The binder, a nanobody, covers a surface of the putative pre-16S rRNA nuclease where a hydrophobic loop runs into a short strand beside several helices. Nonpolar side chains offer packing there, with backbone groups and amides available for hydrogen bonds. Every structure and binding outcome described here is a computational prediction, and none comes from an assay.

Target sequence: MSRILAIDYGKKRTGVAVTDVLQIIANGLTTVPTHQLLDFILKYVEKEPVERIIVGHPKQMNNQESENMRNIVPFVNQLRKKIPDIPVEFVDERFTSVLAHQAMLDGGLKKKDRQNKALVDEISATIILQSYLESKKYI

Starting nanobody sequence: EVQLVESGGGLVQPGGSLTLSCAASGFDFILYNMAWYRQAPGKKRELVAGINIIGLTRYMDSVKGRFTISRDNAKNSVYLQMNSLRAEDTAVYYCAASKFGSADWSWGQGTLVTVSS

Backbone model:
């Protein structure tokens, strides 16, 4: 058992979340420019034990592929080629940004924090990660 | 500076219950992940339960269904409700805090829980 990495892939910015090695705490890791995301992940998995990478999959575009999906699929293909030993899995994460803002309000975060785009992106990735972890609690 | 003060430890019979509390100060509590760790004599410190800044919780397998972590952001406090206590739960329990996005943990002084007949 080791860390799980979650990605909230965006056109310009990508939020990244990660667990501890026991997979008990879902925490933010970083926000990176999306064009640097592959290099970030390759460097991270060289230094930290990662068993799985989770990529959020927005399902709201029923009658056409979302513009973001056109970028995600080539990225995941490159990732699988570069680190074939680490499974990459899509999870459904519709409305994650809305859920992140609601969670911040419910937790009492101040307006300046709720307007911090990097923090929002990392919380969104954390929601993806936590949802994946909860889906596995019966295994 | 992060300050964490645990309380509520004590001696309890097997099957009994305790509530641990952690009073936090010196930081912006709502931006910190919180956790309870424990260390039994001669053993490594282990993560028992965690609650992140959006209130999502997870537990080590041996305490699932018996322990509940919660946070009260208005009181800057974290709680661990421990039910159906067993002898193997005997340990010093530590409150821990880590700023969201950080891998670094700060620790309290600990509170002793002894489960014995």
């Amino acid at each position: 058992m080791s860390r799980i990495l979650a990605i909230d892939y965006g056109k310009k910015r990508t939020g990244v979340a990660v667990t501890d090695v026991l997979q008990i705490i879902a925490n933010g890791l970083t926000t990176v420019p999306t064009h640097q995301l592959l290099d970030f992940i390759l460097k991270y998995v060289e230094k930290e034990p990662v068993e799985r990478i989770i990529v959020g999959h927005p399902k709201q575009m029923n009658n056409q592929e979302s513009e973001n999906m056109r970028n995600i699929v080539p990225f995941v293909n490159q990732l699988r080629k570069k680190i074939p030993d680490i499974p990459v899995e899509f999870v459904d994460e519709r409305f994650t940004s809305v859920l992140a803002h609601q969670a911040m309000l419910d937790g009492g975060l101040k307006k300046k924090d709720r307007q911090n785009k990097a923090l929002v992106d990392e919380i969104s990735a954390t929601i993806i990660l936590q949802s994946y972890l909860e889906s596995k609690k019966y295994i | 500076e992060v300050q964490l003060v645990e309380s509520g430890g004590g001696l309890v019979q097997p099957g009994g219950s305790l509530t641990l509390s952690c009073a936090a100060s010196g930081f912006d509590f709502i931006l910190y992940n919180m956790a309870w760790y424990r260390q039994a004599p001669g053993k490594k410190r282990e993560l028992v339960a965690g609650i992140n800044i959006i209130g999502l919780t997870r537990y080590m397998d041996s305490v699932k269904g018996r322990f509940t972590i919660s946070r009260d952001n208005a009181k800057n406090s974290v709680y661990l409700q421990m039910n159906s206590l067993r002898a193997e739960d005997t340990a010093v329990y530590y409150c821990a805090a880590s700023k969201f996005g950080s891998a670094d943990w700060s620790w309290g002084q600990g509170t002793l829980v002894t489960v014995s007949s």

Residues are numbered sequentially along each chain, not by an antibody scheme. Every replacement is in the binder, and each trial is compared with the running best, initially the starting design.

## Trial 1: CDR2 and CDR3

Problem: What does L56S+R58K+F100L do to predicted binding?

Solution: It is predicted to weaken binding greatly. In the starting design, binder L56 rests against target Q130, while R58 hydrogen-bonds to the target's Q23 backbone and lies against its I24 and L133. Binder F100 nestles among target N27, G28, L119, E122, I123 and T126. Smaller side chains may fill these sites poorly, but the variant cannot be placed reliably, and no single replacement can be blamed.

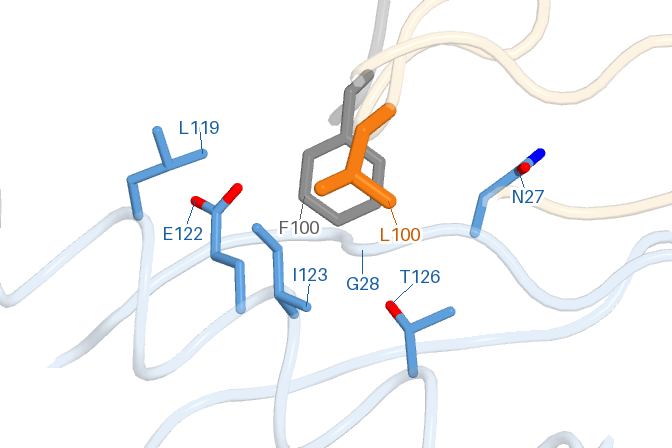
F100L is shown with the old side chain gray, the new one orange, and target residues including N27, I123 and T126 blue. Throughout, dashed lines are the polar contacts of just the one model drawn; some don't hold up in repeat predictions, and the text doesn't count them.

## Trial 2: Glycines and an arginine

Problem: How does G50M+R58V+G101L fare?

Solution: The calculation strongly disfavors it. Binder G50 in CDR2 only grazes target I24 and I25, and the backbone of G101 in CDR3 hydrogen-bonds to target N27. No dependable arrangement emerges for the variant. Added bulk could crowd the glycine sites, and valine cannot reproduce an arginine side chain's hydrogen bonding.

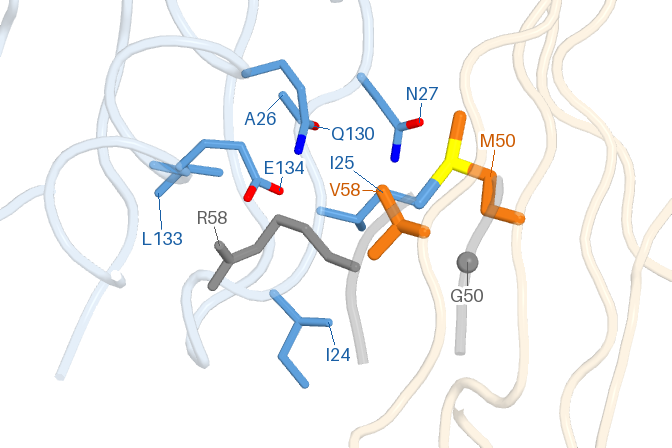
R58V+G50M is shown with target residues including I24, I25 and L133.

## Trial 3: Positions 28 and 58

Problem: Is D28T+R58Y expected to help or hurt?

Solution: It is expected to hurt badly. Binder D28 in CDR1 sits near target D113, so threonine might relieve a repulsion between like charges. Any such gain may be outweighed by losing R58, though without a credible model of the complex this remains an inference.

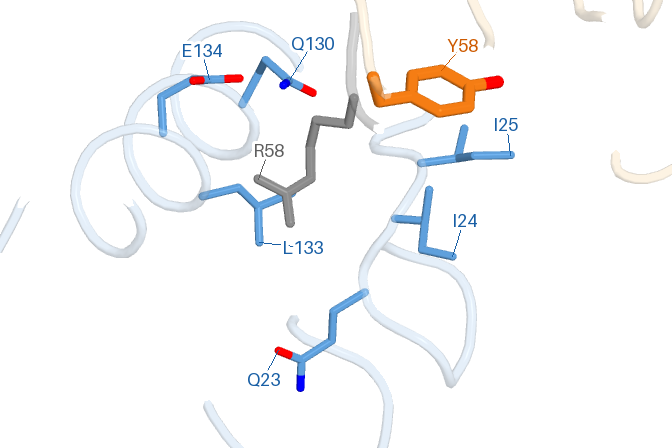
R58Y is shown with target residues including Q23, I24 and L133.

## Trial 4: Aromatic side chains

Problem: What follows from L31F+R58Y?

Solution: Predicted binding is much weaker, and the binder's placement is uncertain. Binder L31 in CDR1 originally leans on target L109 and D113. Sharing R58Y with the previous trial makes tyrosine a suspect, although it is never tested alone.

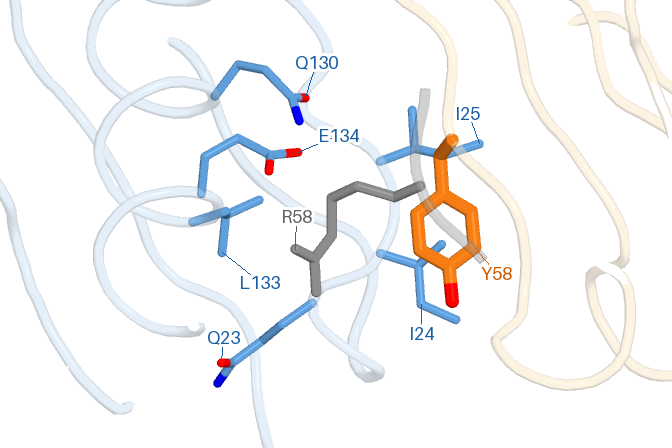
R58Y appears beside target residues including I24, Q130 and L133.

## Trial 5: Across the CDRs

Problem: How does I30W+L56Q+F100K compare with the running best?

Solution: It is predicted to be highly deleterious, with no trustworthy bound structure. Binder I30 in CDR1 originally touches target L109, and L56 meets target Q130. Lysine at binder position 100 would bring charge into a largely nonpolar site, a plausible cost despite nearby target E122. The other replacements may also contribute.

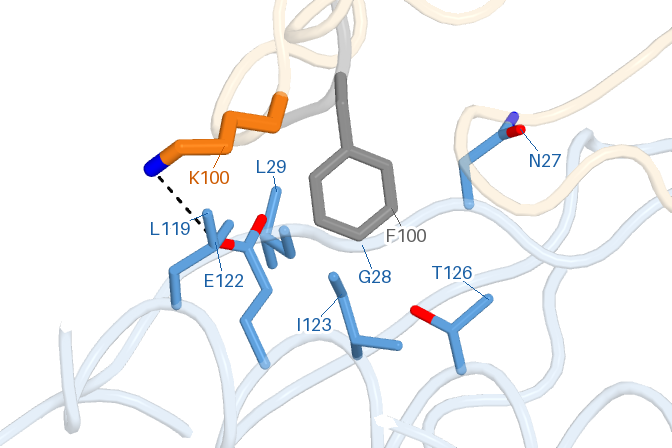
F100K is shown with target residues including L119, E122 and I123.

## Trial 6: Hydroxyl side chains

Problem: What is the effect of T57V+S102D?

Solution: Predicted binding is weaker. The backbone of binder T57 in CDR2 hydrogen-bonds to target Q130, whereas V57 has no lasting contact. In CDR3, D102 keeps the backbone hydrogen bond that S102 makes to target N27. The lost bond may explain the decline, but the new charge could also matter.

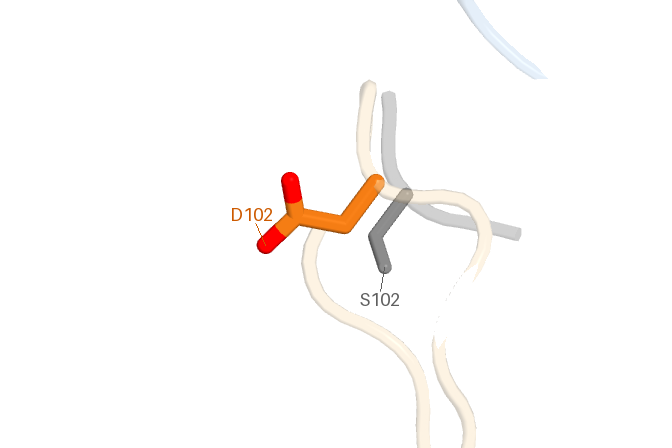
S102D is shown with no target residue near enough to draw.

## Trial 7: Position 102

Problem: What does S102Y do on its own?

Solution: It is predicted to weaken binding sharply. Binder S102 bonds to target N27 through its backbone, yet the side chain evidently matters too. A bulky ring may disturb the CDR3 loop, though the variant's structure is too uncertain to show how.

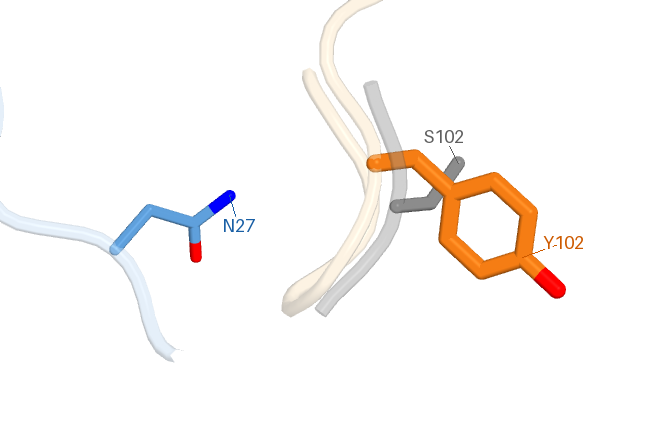
S102Y is shown beside target N27.

## Trial 8: Nonpolar CDR2 residues

Problem: How does the calculation treat I53V+I54V+L56F?

Solution: It is favored and becomes the running best. Binder V53 gives up isoleucine's contact with target I123, and V54 keeps target A103 but loses I127. Binder F56, however, reaches beyond target Q130 to A26, L133 and E134. Its broad ring plausibly repays those losses by spanning strand and helix, although the replacements are not tested separately.

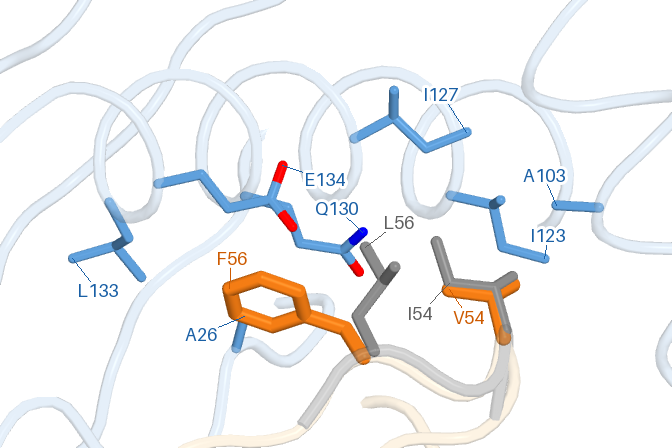
I54V+L56F is shown with target residues including A26, A103, Q130 and L133.

## Trial 9: Position 103

Problem: What happens with A103E in the binder's CDR3?

Solution: It is predicted to strengthen binding and is carried forward. The alanine has no persistent contact with the target, whereas glutamate forms a salt bridge with target R3. A longer, negatively charged side chain appears to reach a partner that alanine cannot.

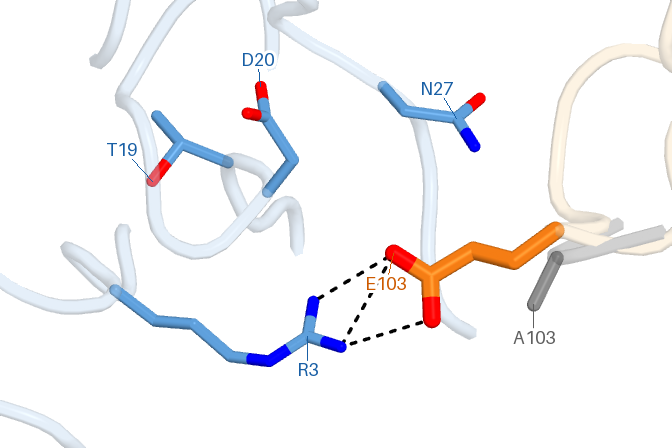
Binder A103E is shown with target R3, T19, D20 and N27.

## Trial 10: Positions 51, 52 and 105

Problem: Where does I51L+N52P+W105S stand against the running best?

Solution: It is heavily disfavored by the calculation. Binder W105 in CDR3 packs against target I25, which binder I51 only brushes. In the running best, N52 in CDR2 hydrogen-bonds to the target's A26 backbone and Q130. Proline lacks that amide and serine offers little packing surface, which may be why no reliable complex is found.

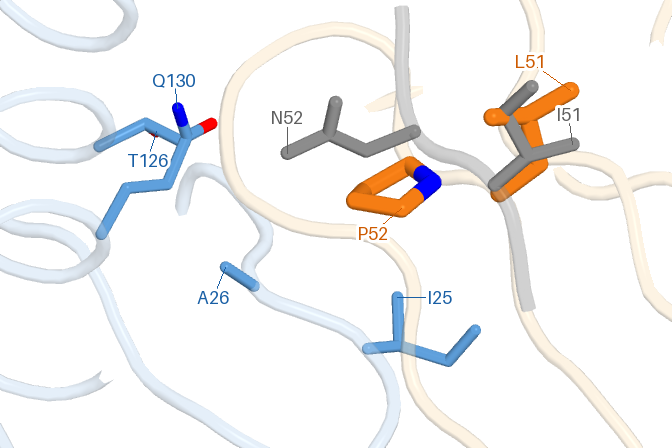
N52P+I51L, laid onto the earlier design's pose, is shown with target I25, A26, T126 and Q130.

## Trial 11: Positions 30 and 59

Problem: Is I30T+Y59F favored or disfavored?

Solution: The pair is predicted to be beneficial, and both replacements join the running best. Binder T30 retains the contact with target L109 and adds G108, so a smaller, more polar residue may suit this target loop. Binder position 59 in CDR2 only skims target I24 with either ring. The contacts point toward I30T, but the trial does not isolate it.

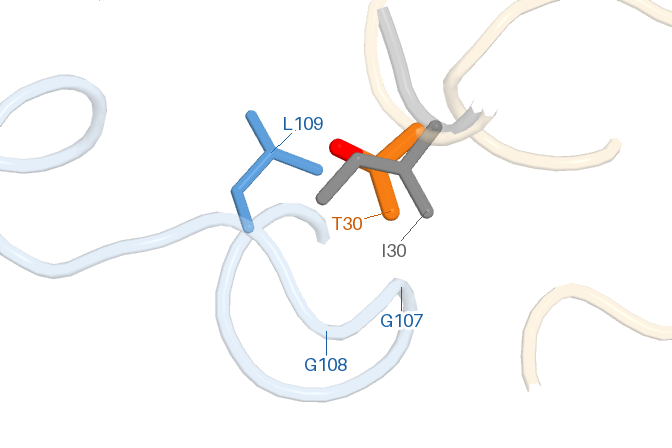
I30T is shown with target G107, G108 and L109.

## Trial 12: Conservative replacements

Problem: What comes of R58K+F59Y+F100L?

Solution: Predicted binding is far weaker, with no well-defined placement. F59Y merely restores the starting residue, while R58K+F100L recurs from trial 1. Lysine may not match arginine's bonding to the target's Q23 backbone, and leucine may underfill the site beside target I123.

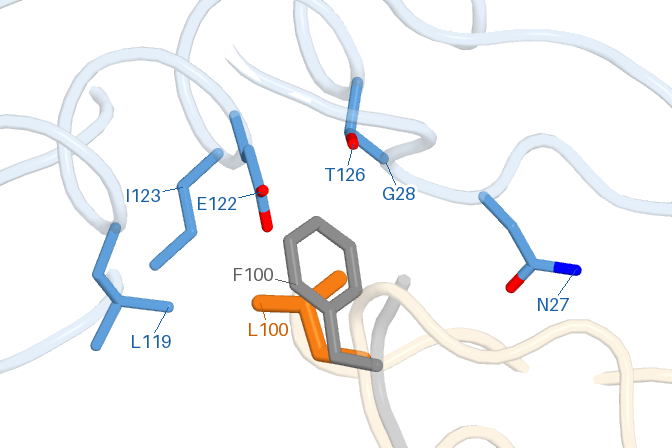
F100L appears among target residues including G28, L119 and I123.

## Trial 13: Positions 31 and 102

Problem: How does L31P+S102N fare?

Solution: It is expected to hurt considerably. Proline could bend CDR1 away from target L109 and D113, and asparagine could unsettle the CDR3 backbone bond to target N27. The model is too uncertain to distinguish these possibilities.

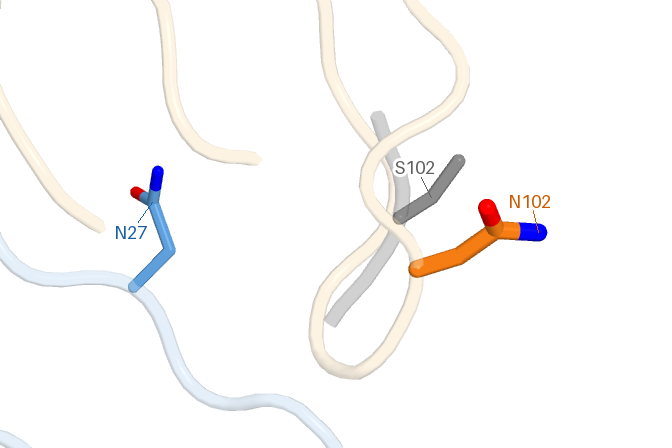
S102N is shown beside target N27.

## Trial 14: Ring side chains

Problem: What is predicted for L31Y+N52H+F100W?

Solution: It is predicted to be severely deleterious, and no convincing complex results. Each side chain grows at an existing contact, beside target L109, A26 and I123 respectively. Crowding or altered hydrogen bonding could be responsible.

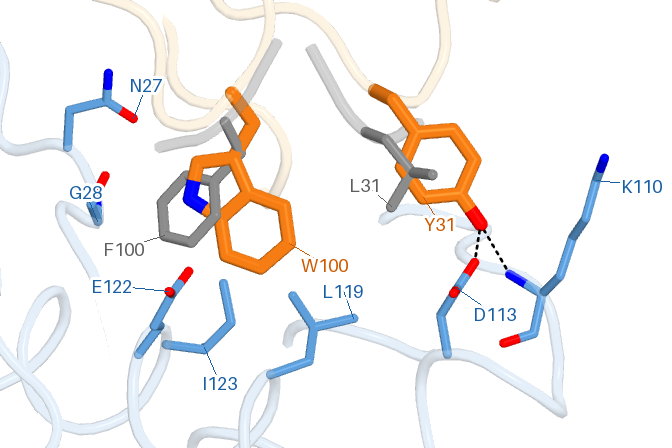
F100W+L31Y is shown with target residues including N27, K110, D113 and I123.

## Trial 15: Position 59

Problem: What does F59L do alone?

Solution: It is predicted to be neutral, so the running best keeps F59. Leucine, like phenylalanine, hardly reaches target I24. Binder L47 gains contact with target L22, and binder M60 with target L22 and I24, but these additions bring no clear predicted benefit.

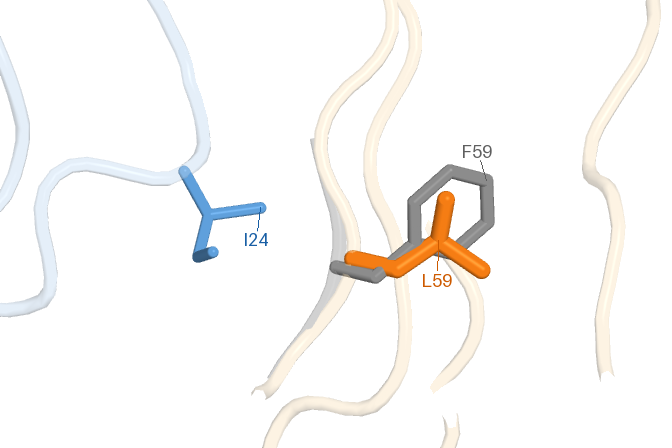
F59L is shown beside target I24.

## What the target wants

The overall best design carries I30T+I53V+I54V+L56F+Y59F+A103E, and its predicted binding is much stronger than the starting design's, with a confidently modelled interface.

Final sequence: EVQLVESGGGLVQPGGSLTLSCAASGFDFTLYNMAWYRQAPGKKRELVAGINVVGFTRFMDSVKGRFTISRDNAKNSVYLQMNSLRAEDTAVYYCAASKFGSEDWSWGQGTLVTVSS

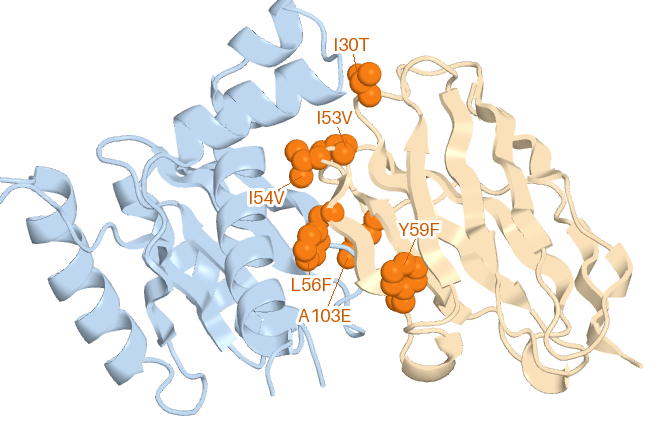
The whole final complex shows the target in pale blue, the binder in pale orange, and side chains that differ from the start as orange spheres.

The predictions favor phenylalanine at binder position 100, between target N27 and the helix bearing I123, and arginine at 58, against target Q23, I24 and L133. Every variant replacing either is strongly disfavored, though always alongside other replacements. The favored designs also keep binder N33, N52, G101 and S102 for hydrogen bonds to the target's A26 and N27, with binder L31, L47 and W105 supplying nonpolar packing.

Around this core, the calculation favors glutamate at binder position 103, facing target R3. Within their tested combinations, it also favors an aromatic ring at binder position 56 and threonine at 30, while position 59 accepts leucine or phenylalanine. The predictions argue against tyrosine at binder position 102 and, less directly, against prolines at 31 or 52 and bulky replacements for G50 or G101.